Interface edits in a nanobody designed against a bacterial DUF1653 domain-containing protein

Target, a DUF1653 domain-containing protein (possibly a single domain of it): MENRIFHPGDIVRHFKRERLTEGEKRTNRYLYQIVGPAVHSETREPLMVYQALYGDFGLYVRPYAMFCSEVDHKKYPDVKQKYRFEKV

Starting nanobody (VHH): EVQLVESGGRLVRTGGSLRLSCAASGSTFRIHEMGWFRQAPGKEREVVALIMIRSGVTWHADFVKGRFTISRDNAKNTVYLQMNSLKPEDTAVYYCAADTLDDDDDYWGQGTQVTVSS

This is the structural model for those sequences.
Amino acid sequence: MENRIFHPGDIVRHFKRERLTEGEKRTNRYLYQIVGPAVHSETREPLMVYQALYGDFGLYVRPYAMFCSEVDHKKYPDVKQKYRFEKV
Amino acid sequence: EVQLVESGGRLVRTGGSLRLSCAASGSTFRIHEMGWFRQAPGKEREVVALIMIRSGVTWHADFVKGRFTISRDNAKNTVYLQMNSLKPEDTAVYYCAADTLDDDDDYWGQGTQVTVSS
Repeated sequence: MENRIFHPGDIVRHFKRERLTEGEKRTNRYLYQIVGPAVHSETREPLMVYQALYGDFGLYVRPYAMFCSEVDHKKYPDVKQKYRFEKV
Repeated sequence: EVQLVESGGRLVRTGGSLRLSCAASGSTFRIHEMGWFRQAPGKEREVVALIMIRSGVTWHADFVKGRFTISRDNAKNTVYLQMNSLKPEDTAVYYCAADTLDDDDDYWGQGTQVTVSS
């Protein structure tokens, strides 16, 4: 349960990182830093804000429930990671 | 929803140059990052170069740094890999890939063969 509570500054990995080759794993590809939860001011939808630790270090937002959701293992049967994003 | 078509792979001699192209079509507004990967027979696929589509920020693997350059044509949804000073160890099938990060989908082209002869 505590691994599913995200705090600002936490580093998380997206499940696609598991599919990287050894060379790609030497980079920060698919690693992100949690900025924190937010609320869409007009719709009141809960959101998660996070920052890529690679590329242009862009900021991203997605629905909080989707951020916390499980990997679709029917689509990705080779992935062992349970959740789309997990703390490192 | 996104389709990628690579072109430009062929036989070249050691020391030669080659330019690969990857044209993206379909729902290209979803593309966040594109890149070139390669795979030689019996080896793992390895990342060659990446480009963030919106910002143009690039990354190149150390084994190609100074020899290969990824670039893009903003108007055509096309990325390129300029390959200079080619070596026999660069022989591989080169794949274009697109990532739509905010969606779980990965998109890959069919690959283009690059063969570097001595």

The site spanned helices, strands and loops of the target and was rich in positive charge. In the starting model, acidic residues in the binder's CDR3 paired with target Lys16, Arg19, Lys75 and Arg84, while CDR1 Glu33 paired with target Arg29. Binder His32 and Leu101 rested against the strand residue Tyr60 of the target, CDR2 covered the target's Gly55–Asp56 loop, and the framework met target Thr21 and Glu24.

All structures and effects on binding described here were computed, and none was measured. Residues are numbered sequentially along each chain, not by an antibody scheme. Each candidate was made from, and compared with, the best design at that point, called the parent sequence.

Candidate 1 combined Met52Lys, Asp104Trp and Asp106Glu and was predicted to be deleterious. In the parent sequence, Met52 lay against target Gly55 and Asp56, Asp104 formed a salt bridge with target Arg84, and Asp106 paired with target Lys16 and Arg19. Glutamate preserved the charge at 106, whereas tryptophan replaced the charge at 104 with a bulky ring. No reliable complex was obtained, so the new contacts were unknown.

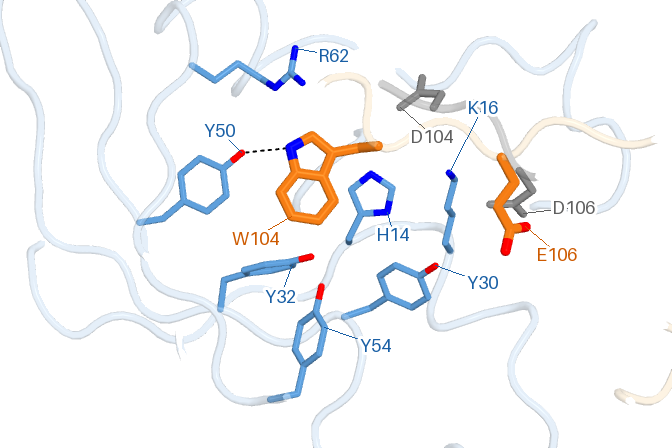
Binder edits Asp104Trp and Asp106Glu near target His14, Lys16, Tyr30 and Arg62, with old side chains in gray, new ones in orange and target residues in blue. The close-ups each come from a single predicted structure, whose polar contacts are dashed; the text goes by what most predictions agree on, which may be fewer bonds.

Candidate 2, Asp104Leu alone, was disfavored by the calculation. Besides its salt bridge, Asp104 had made backbone hydrogen bonds with target Lys16 and Tyr76. Leucine has a similar branched shape but no charge, which suggested that this basic region needed a carboxylate, although the candidate's placement was uncertain.

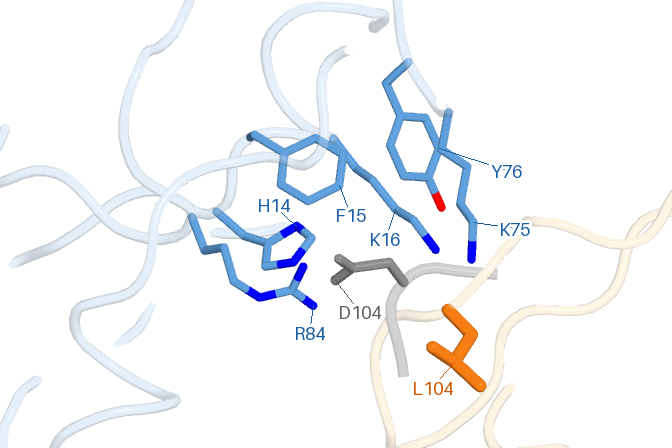
Binder Asp104Leu with target Lys16, Lys75, Tyr76 and Arg84.

In candidate 3, Glu33Asp, Leu101Met and Asp105Leu were together predicted to be deleterious. The edits shortened the acid that reached target Arg29, put a more flexible chain beside target Tyr60 and removed the charge paired with target Lys75. Any of these could have mattered, and the model was too uncertain to separate them.

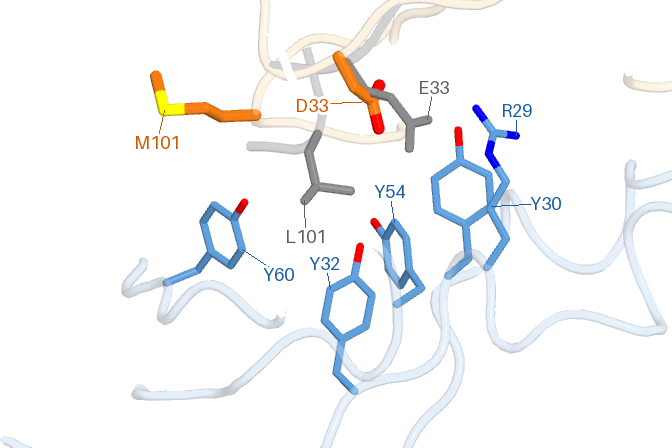
Binder Leu101Met and Glu33Asp, laid onto the parent's pose, with target Arg29, Tyr30 and Tyr60.

Candidate 4 carried Ser55Tyr and Asp105Ser, a pair that the calculation disfavored. The small Ser55 had hydrogen-bonded to target Asp56, and tyrosine would hold its hydroxyl much farther out. Serine at 105 could not replace the salt bridge to target Lys75. Both were plausible costs, but no dependable structure confirmed either.

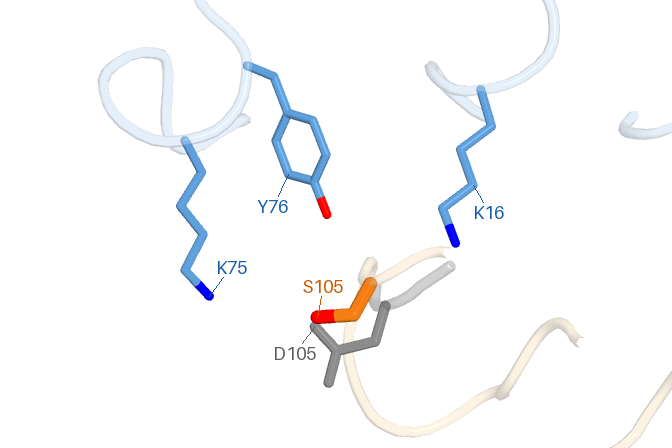
Binder Asp105Ser with target Lys16, Lys75 and Tyr76.

Met52His, the only edit in candidate 5, was predicted to be deleterious. Methionine's flexible, nonpolar chain had fitted against target Gly55 and Asp56, where glycine leaves the loop backbone accessible. A rigid, polar ring may have suited that surface less well, though its position could not be established.

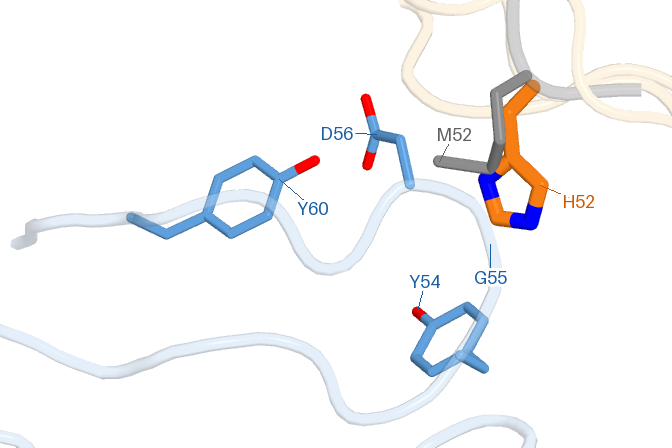
Binder Met52His with target Tyr54, Gly55 and Asp56.

Candidate 6 paired Val57Arg with Asp104Gln and was disfavored. Val57 had touched target Asp56, and arginine could in principle have paired with that acid, but no credible binding geometry emerged. Glutamine at 104 kept the ability to hydrogen-bond while giving up the charge that complemented target Arg84.

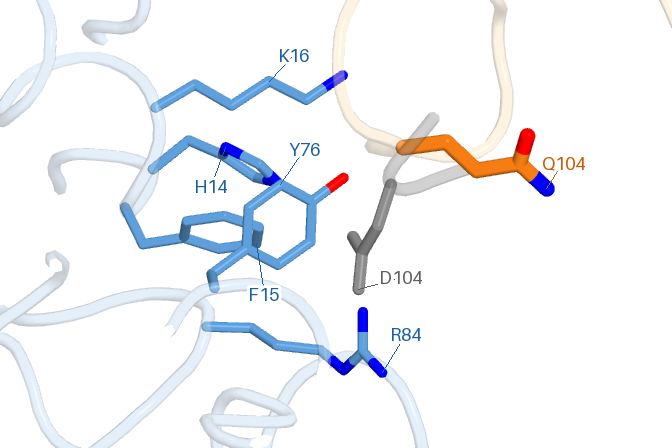
Binder Asp104Gln, laid onto the parent's pose, with target Lys16, Tyr76 and Arg84.

For His32Tyr, candidate 7, the predicted effect was deleterious. Binder His32 had both hydrogen-bonded to target Tyr60 and leaned against it. Tyrosine can make both kinds of contact, so its greater size was a possible cause, but the complex was too poorly defined to show this.

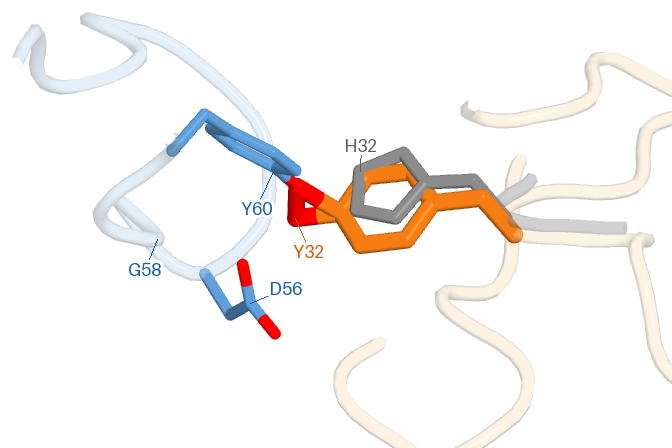
Binder His32Tyr with target Asp56, Gly58 and Tyr60.

Candidate 8 introduced Val57Ile and was disfavored by the calculation. The edit added just one carbon to a side chain that had sat against target Asp56. Room beside the loop may have been limited, but the binder could not be placed reliably, and the contacts gave no firm explanation.

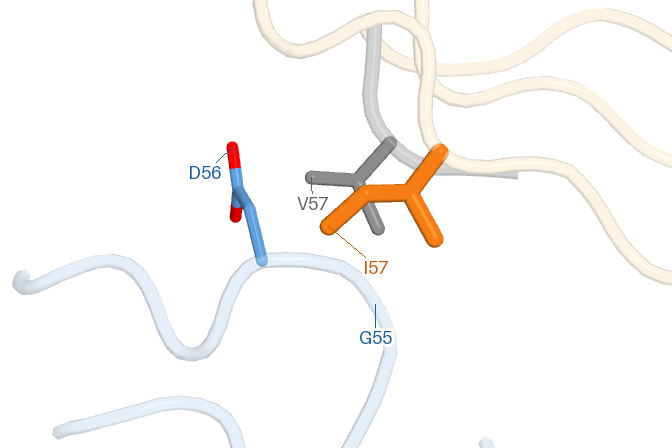
Binder Val57Ile with target Gly55 and Asp56.

Met52Lys on its own, candidate 9, was predicted to be deleterious. Although target Asp56 offered an opposite charge nearby, no convincing complex resulted. As with histidine, the inference was that nonpolar contact with the target's Gly55–Asp56 loop was worth more than a polar group. This edit alone could have accounted for the outcome of candidate 1.

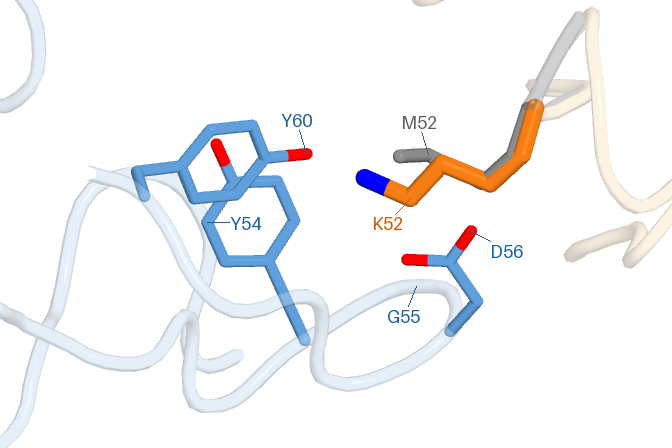
Binder Met52Lys, laid onto the parent's pose, with target Tyr54, Gly55 and Asp56.

Candidate 10 carried Asp106Trp, which the calculation disfavored. Asp106 had formed salt bridges with target Lys16 and Arg19, and a large neutral indole could supply neither. Lost charge or added bulk was the likely cause, though the new arrangement remained unresolved.

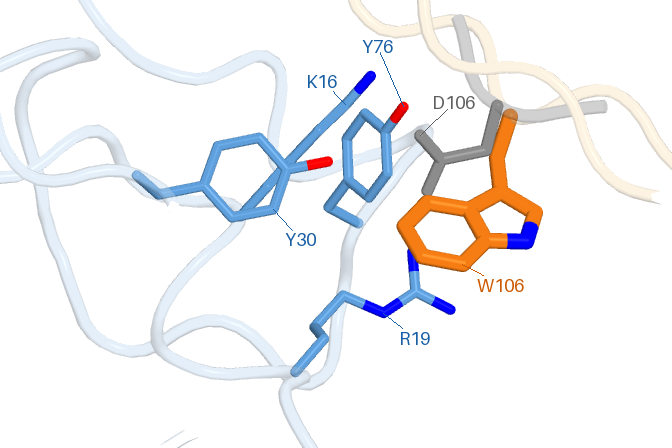
Binder Asp106Trp with target Lys16, Arg19, Tyr30 and Tyr76.

Leu101Val and Asp103Pro, combined in candidate 11, were predicted to be deleterious. Valine shortened the side chain that reached target Tyr60. Asp103 had only grazed target Lys16, but proline restricts the backbone and removes an amide hydrogen, so it may have distorted CDR3. There was no trustworthy model in which to check this.

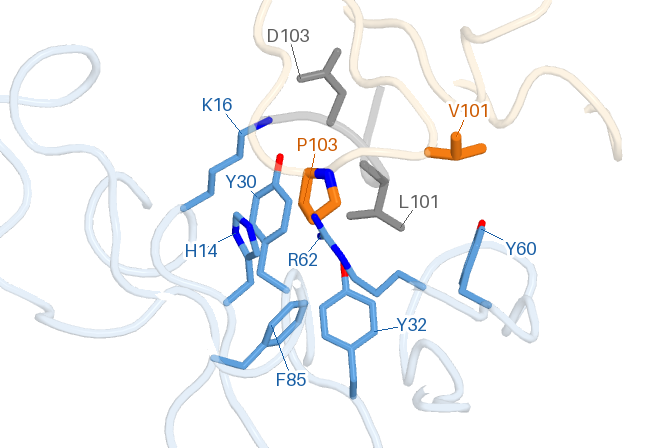
Binder Asp103Pro and Leu101Val with target His14, Lys16, Tyr30 and Tyr60.

Candidate 12 brought together Leu50Asp, Met52Lys and Asp104Glu and was disfavored. The edits put an acid where leucine had brushed target Arg29, put a charge against the target's Gly55–Asp56 loop and lengthened the acid facing target Arg84. The binding geometry was uncertain. Because Met52Lys had been disfavored alone, the result said little about the other two edits.

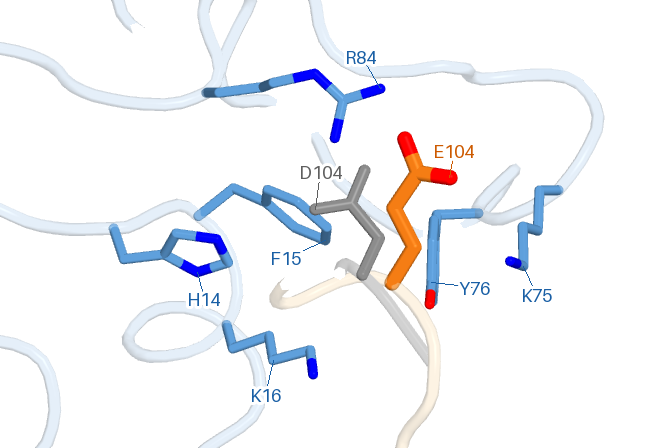
Binder Asp104Glu, laid onto the parent's pose, with target His14, Phe15, Tyr76 and Arg84.

In candidate 13, Thr28Ile, Phe29Ser and Leu101Pro were predicted to be deleterious as a set. Binder Thr28 and Phe29 had no persistent contact with the target, although losing the phenylalanine could have loosened CDR1. Proline at 101 may have bent CDR3 or reduced contact with target Tyr60. The model settled neither possibility, and the starting design remained the parent sequence.

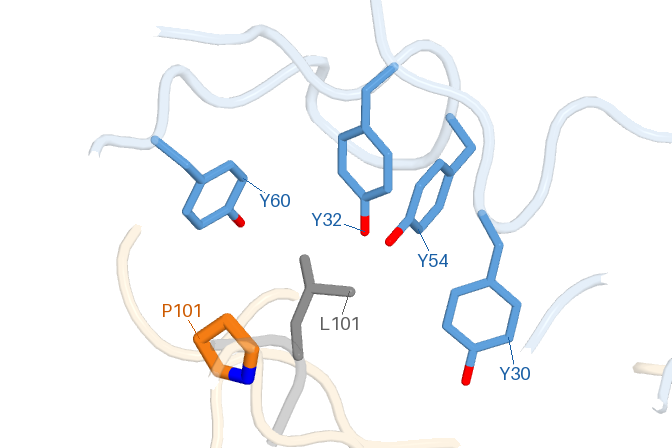
Binder Leu101Pro with target Tyr30, Tyr32, Tyr54 and Tyr60.

Candidate 14 combined Leu101Tyr, Asp102Asn and Asp103Ala and was predicted to be beneficial. Tyr101 kept the contact with target Tyr60, now through an aromatic ring. The two aspartates had made little or no contact, whereas Asn102 met target Arg62 and formed a backbone hydrogen bond with it. Ala103 settled against target His14 and Tyr30, with a backbone hydrogen bond to target Lys16. The unedited Asp104 gained a hydrogen bond to target His14 and a salt bridge to target Arg62, while framework Phe37 and Arg45 lost their packing against target Glu24 and Thr21, respectively. Removing unpaired charges may have let CDR3 sit closer, but no edit was tested alone. All three were carried into the new parent sequence.

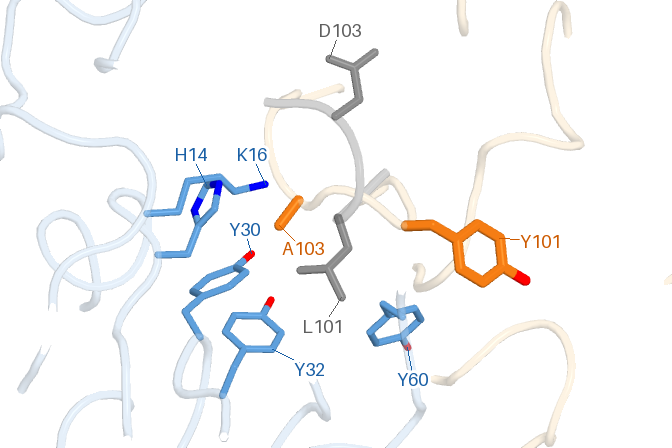
Binder Asp103Ala and Leu101Tyr, with the old binder laid onto the new pose, near target His14, Lys16, Tyr30 and Tyr60.

Candidate 15, with Met52Leu and Asp106Ser, was disfavored by the calculation. Leucine kept a nonpolar side chain beside target Gly55 and Asp56 but introduced a branch, and serine removed the charge paired with target Lys16 and Arg19. The lost charge would fit the Asp106Trp result, although without a reliable complex or single edits neither change could be singled out.

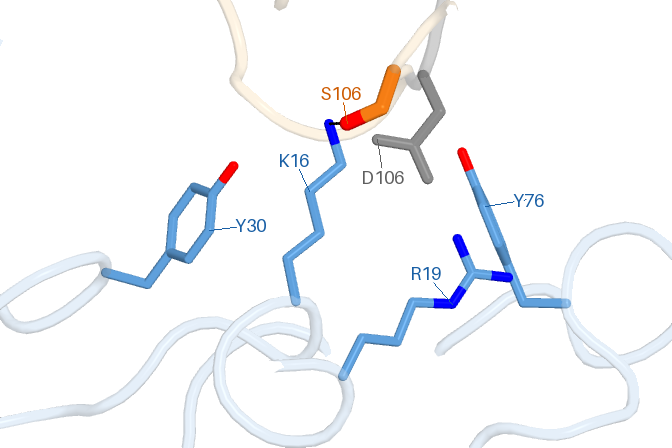
Binder Asp106Ser with target Lys16, Arg19, Tyr30 and Tyr76.

Asp99Glu and Asp104Glu, the edits of candidate 16, were predicted to be strongly beneficial. Each kept its charge and added one methylene group. Glu99 retained the salt bridge to target Lys16 and the hydrogen bond and packing with target Tyr30, and it also reached target Arg29. Glu104 kept its bonds to target His14, Arg62, Tyr76 and Arg84, adding packing against target His14 and Phe15 and a backbone hydrogen bond with target Lys75.

Elsewhere, binder Leu50 and Trp59 gained contact with target Arg29 and Thr27, respectively. Binder Asn102 and Asp105 lost their backbone hydrogen bonds, and Ala103 lost contact with target His14. The longer acids probably reached their partners more easily while offering more surface for packing, though their separate shares were unknown. Both were carried forward, including Asp104Glu, which had earlier been part of a disfavored combination.

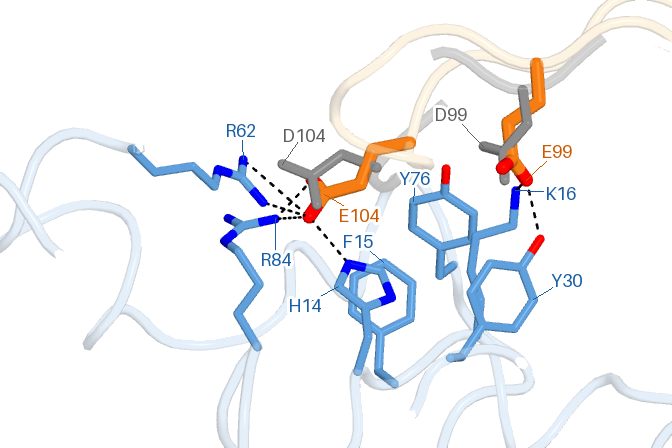
Binder Asp104Glu and Asp99Glu with target His14, Phe15, Lys16, Tyr30, Arg62 and Arg84.

Candidate 17 carried His32Asn, which the calculation favored. Asparagine kept the hydrogen bond to target Tyr60 without histidine's packing. Binder Met52 also lost a contact with target Tyr54, and Glu104 lost its backbone bond with target Lys75, so the contacts did not explain the gain. Taken with His32Tyr, the result suggested a preference for a compact polar side chain. Asn32 joined the parent sequence.

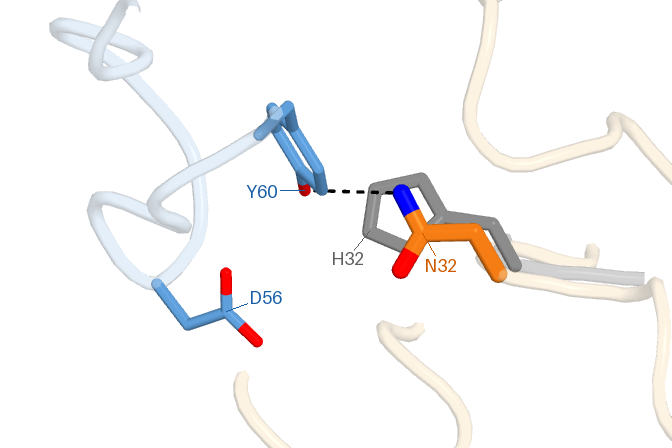
Binder His32Asn with target Asp56 and Tyr60.

Glu99Trp, candidate 18, was predicted to be strongly deleterious. Tryptophan still hydrogen-bonded to target Tyr30 and lay against target Arg29, but the salt bridge to target Lys16 and the packing with Tyr30 were gone. A backbone bond to target Lys16 passed from binder Ala103 to Glu104. In the framework, Val47 lost contact with target Glu24, while Glu44 met target Thr21 and Arg45 paired with target Glu24. These new contacts apparently could not make up for the missing acid, and the edit was not kept.

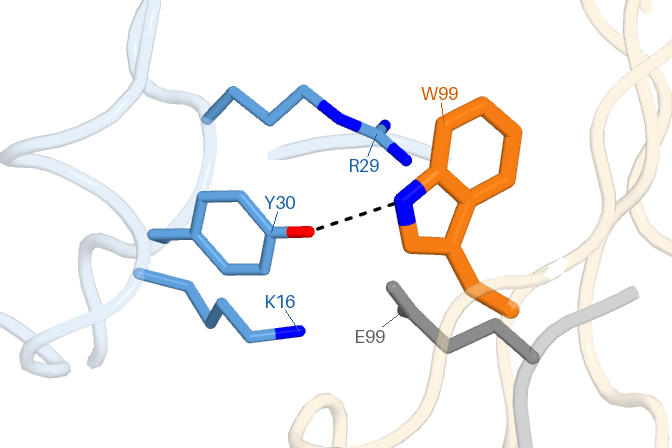
Binder Glu99Trp with target Lys16, Arg29 and Tyr30.

The best design overall was candidate 17, which carried His32Asn, Asp99Glu, Leu101Tyr, Asp102Asn, Asp103Ala and Asp104Glu. The calculation strongly favored it over the starting design and modelled its interface with confidence.

Final sequence: EVQLVESGGRLVRTGGSLRLSCAASGSTFRINEMGWFRQAPGKEREVVALIMIRSGVTWHADFVKGRFTISRDNAKNTVYLQMNSLKPEDTAVYYCAAETYNAEDDYWGQGTQVTVSS

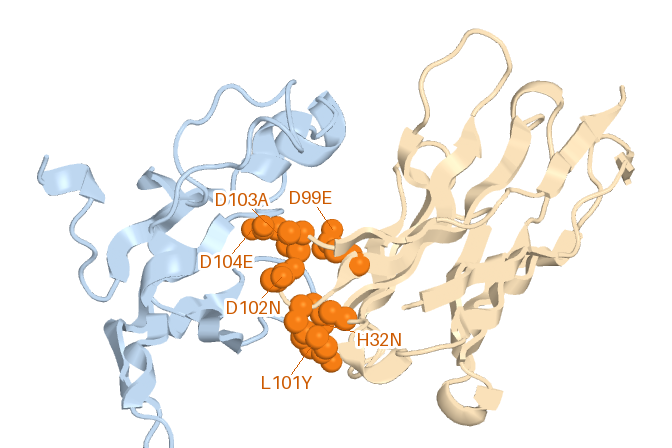
The final complex, with the target in pale blue, the binder in pale orange and side chains that differ from the start as orange spheres.

Taken together, the predictions favored a binder whose CDR3 placed acids where the target's basic residues could meet them. Glu99 faced target Lys16 and Tyr30, Glu104 bridged target Arg62 and Arg84 beside His14 and Phe15, and Asp105 and Asp106 paired with target Lys75 and Lys16, respectively. Glutamate was preferred at 99 and 104 as a pair. Between them, a neutral stretch was favored as a group, with Tyr101 against target Tyr60, asparagine at 102 and the small Ala103 against target Tyr30.

Outside CDR3, the predictions favored a compact hydrogen-bonding residue at binder position 32 facing target Tyr60. The best design also retained Glu33 opposite target Arg29, and Met52, Ser55 and Val57 over the target's Gly55–Asp56 loop. By the calculation, the choices to avoid were hydrophobic replacements for the acids at 99, 104 and 106, histidine or lysine at 52, tyrosine at 32 and isoleucine at 57. Prolines in CDR3 and loss of the acid at 105 were also disfavored, but were tested only alongside other edits.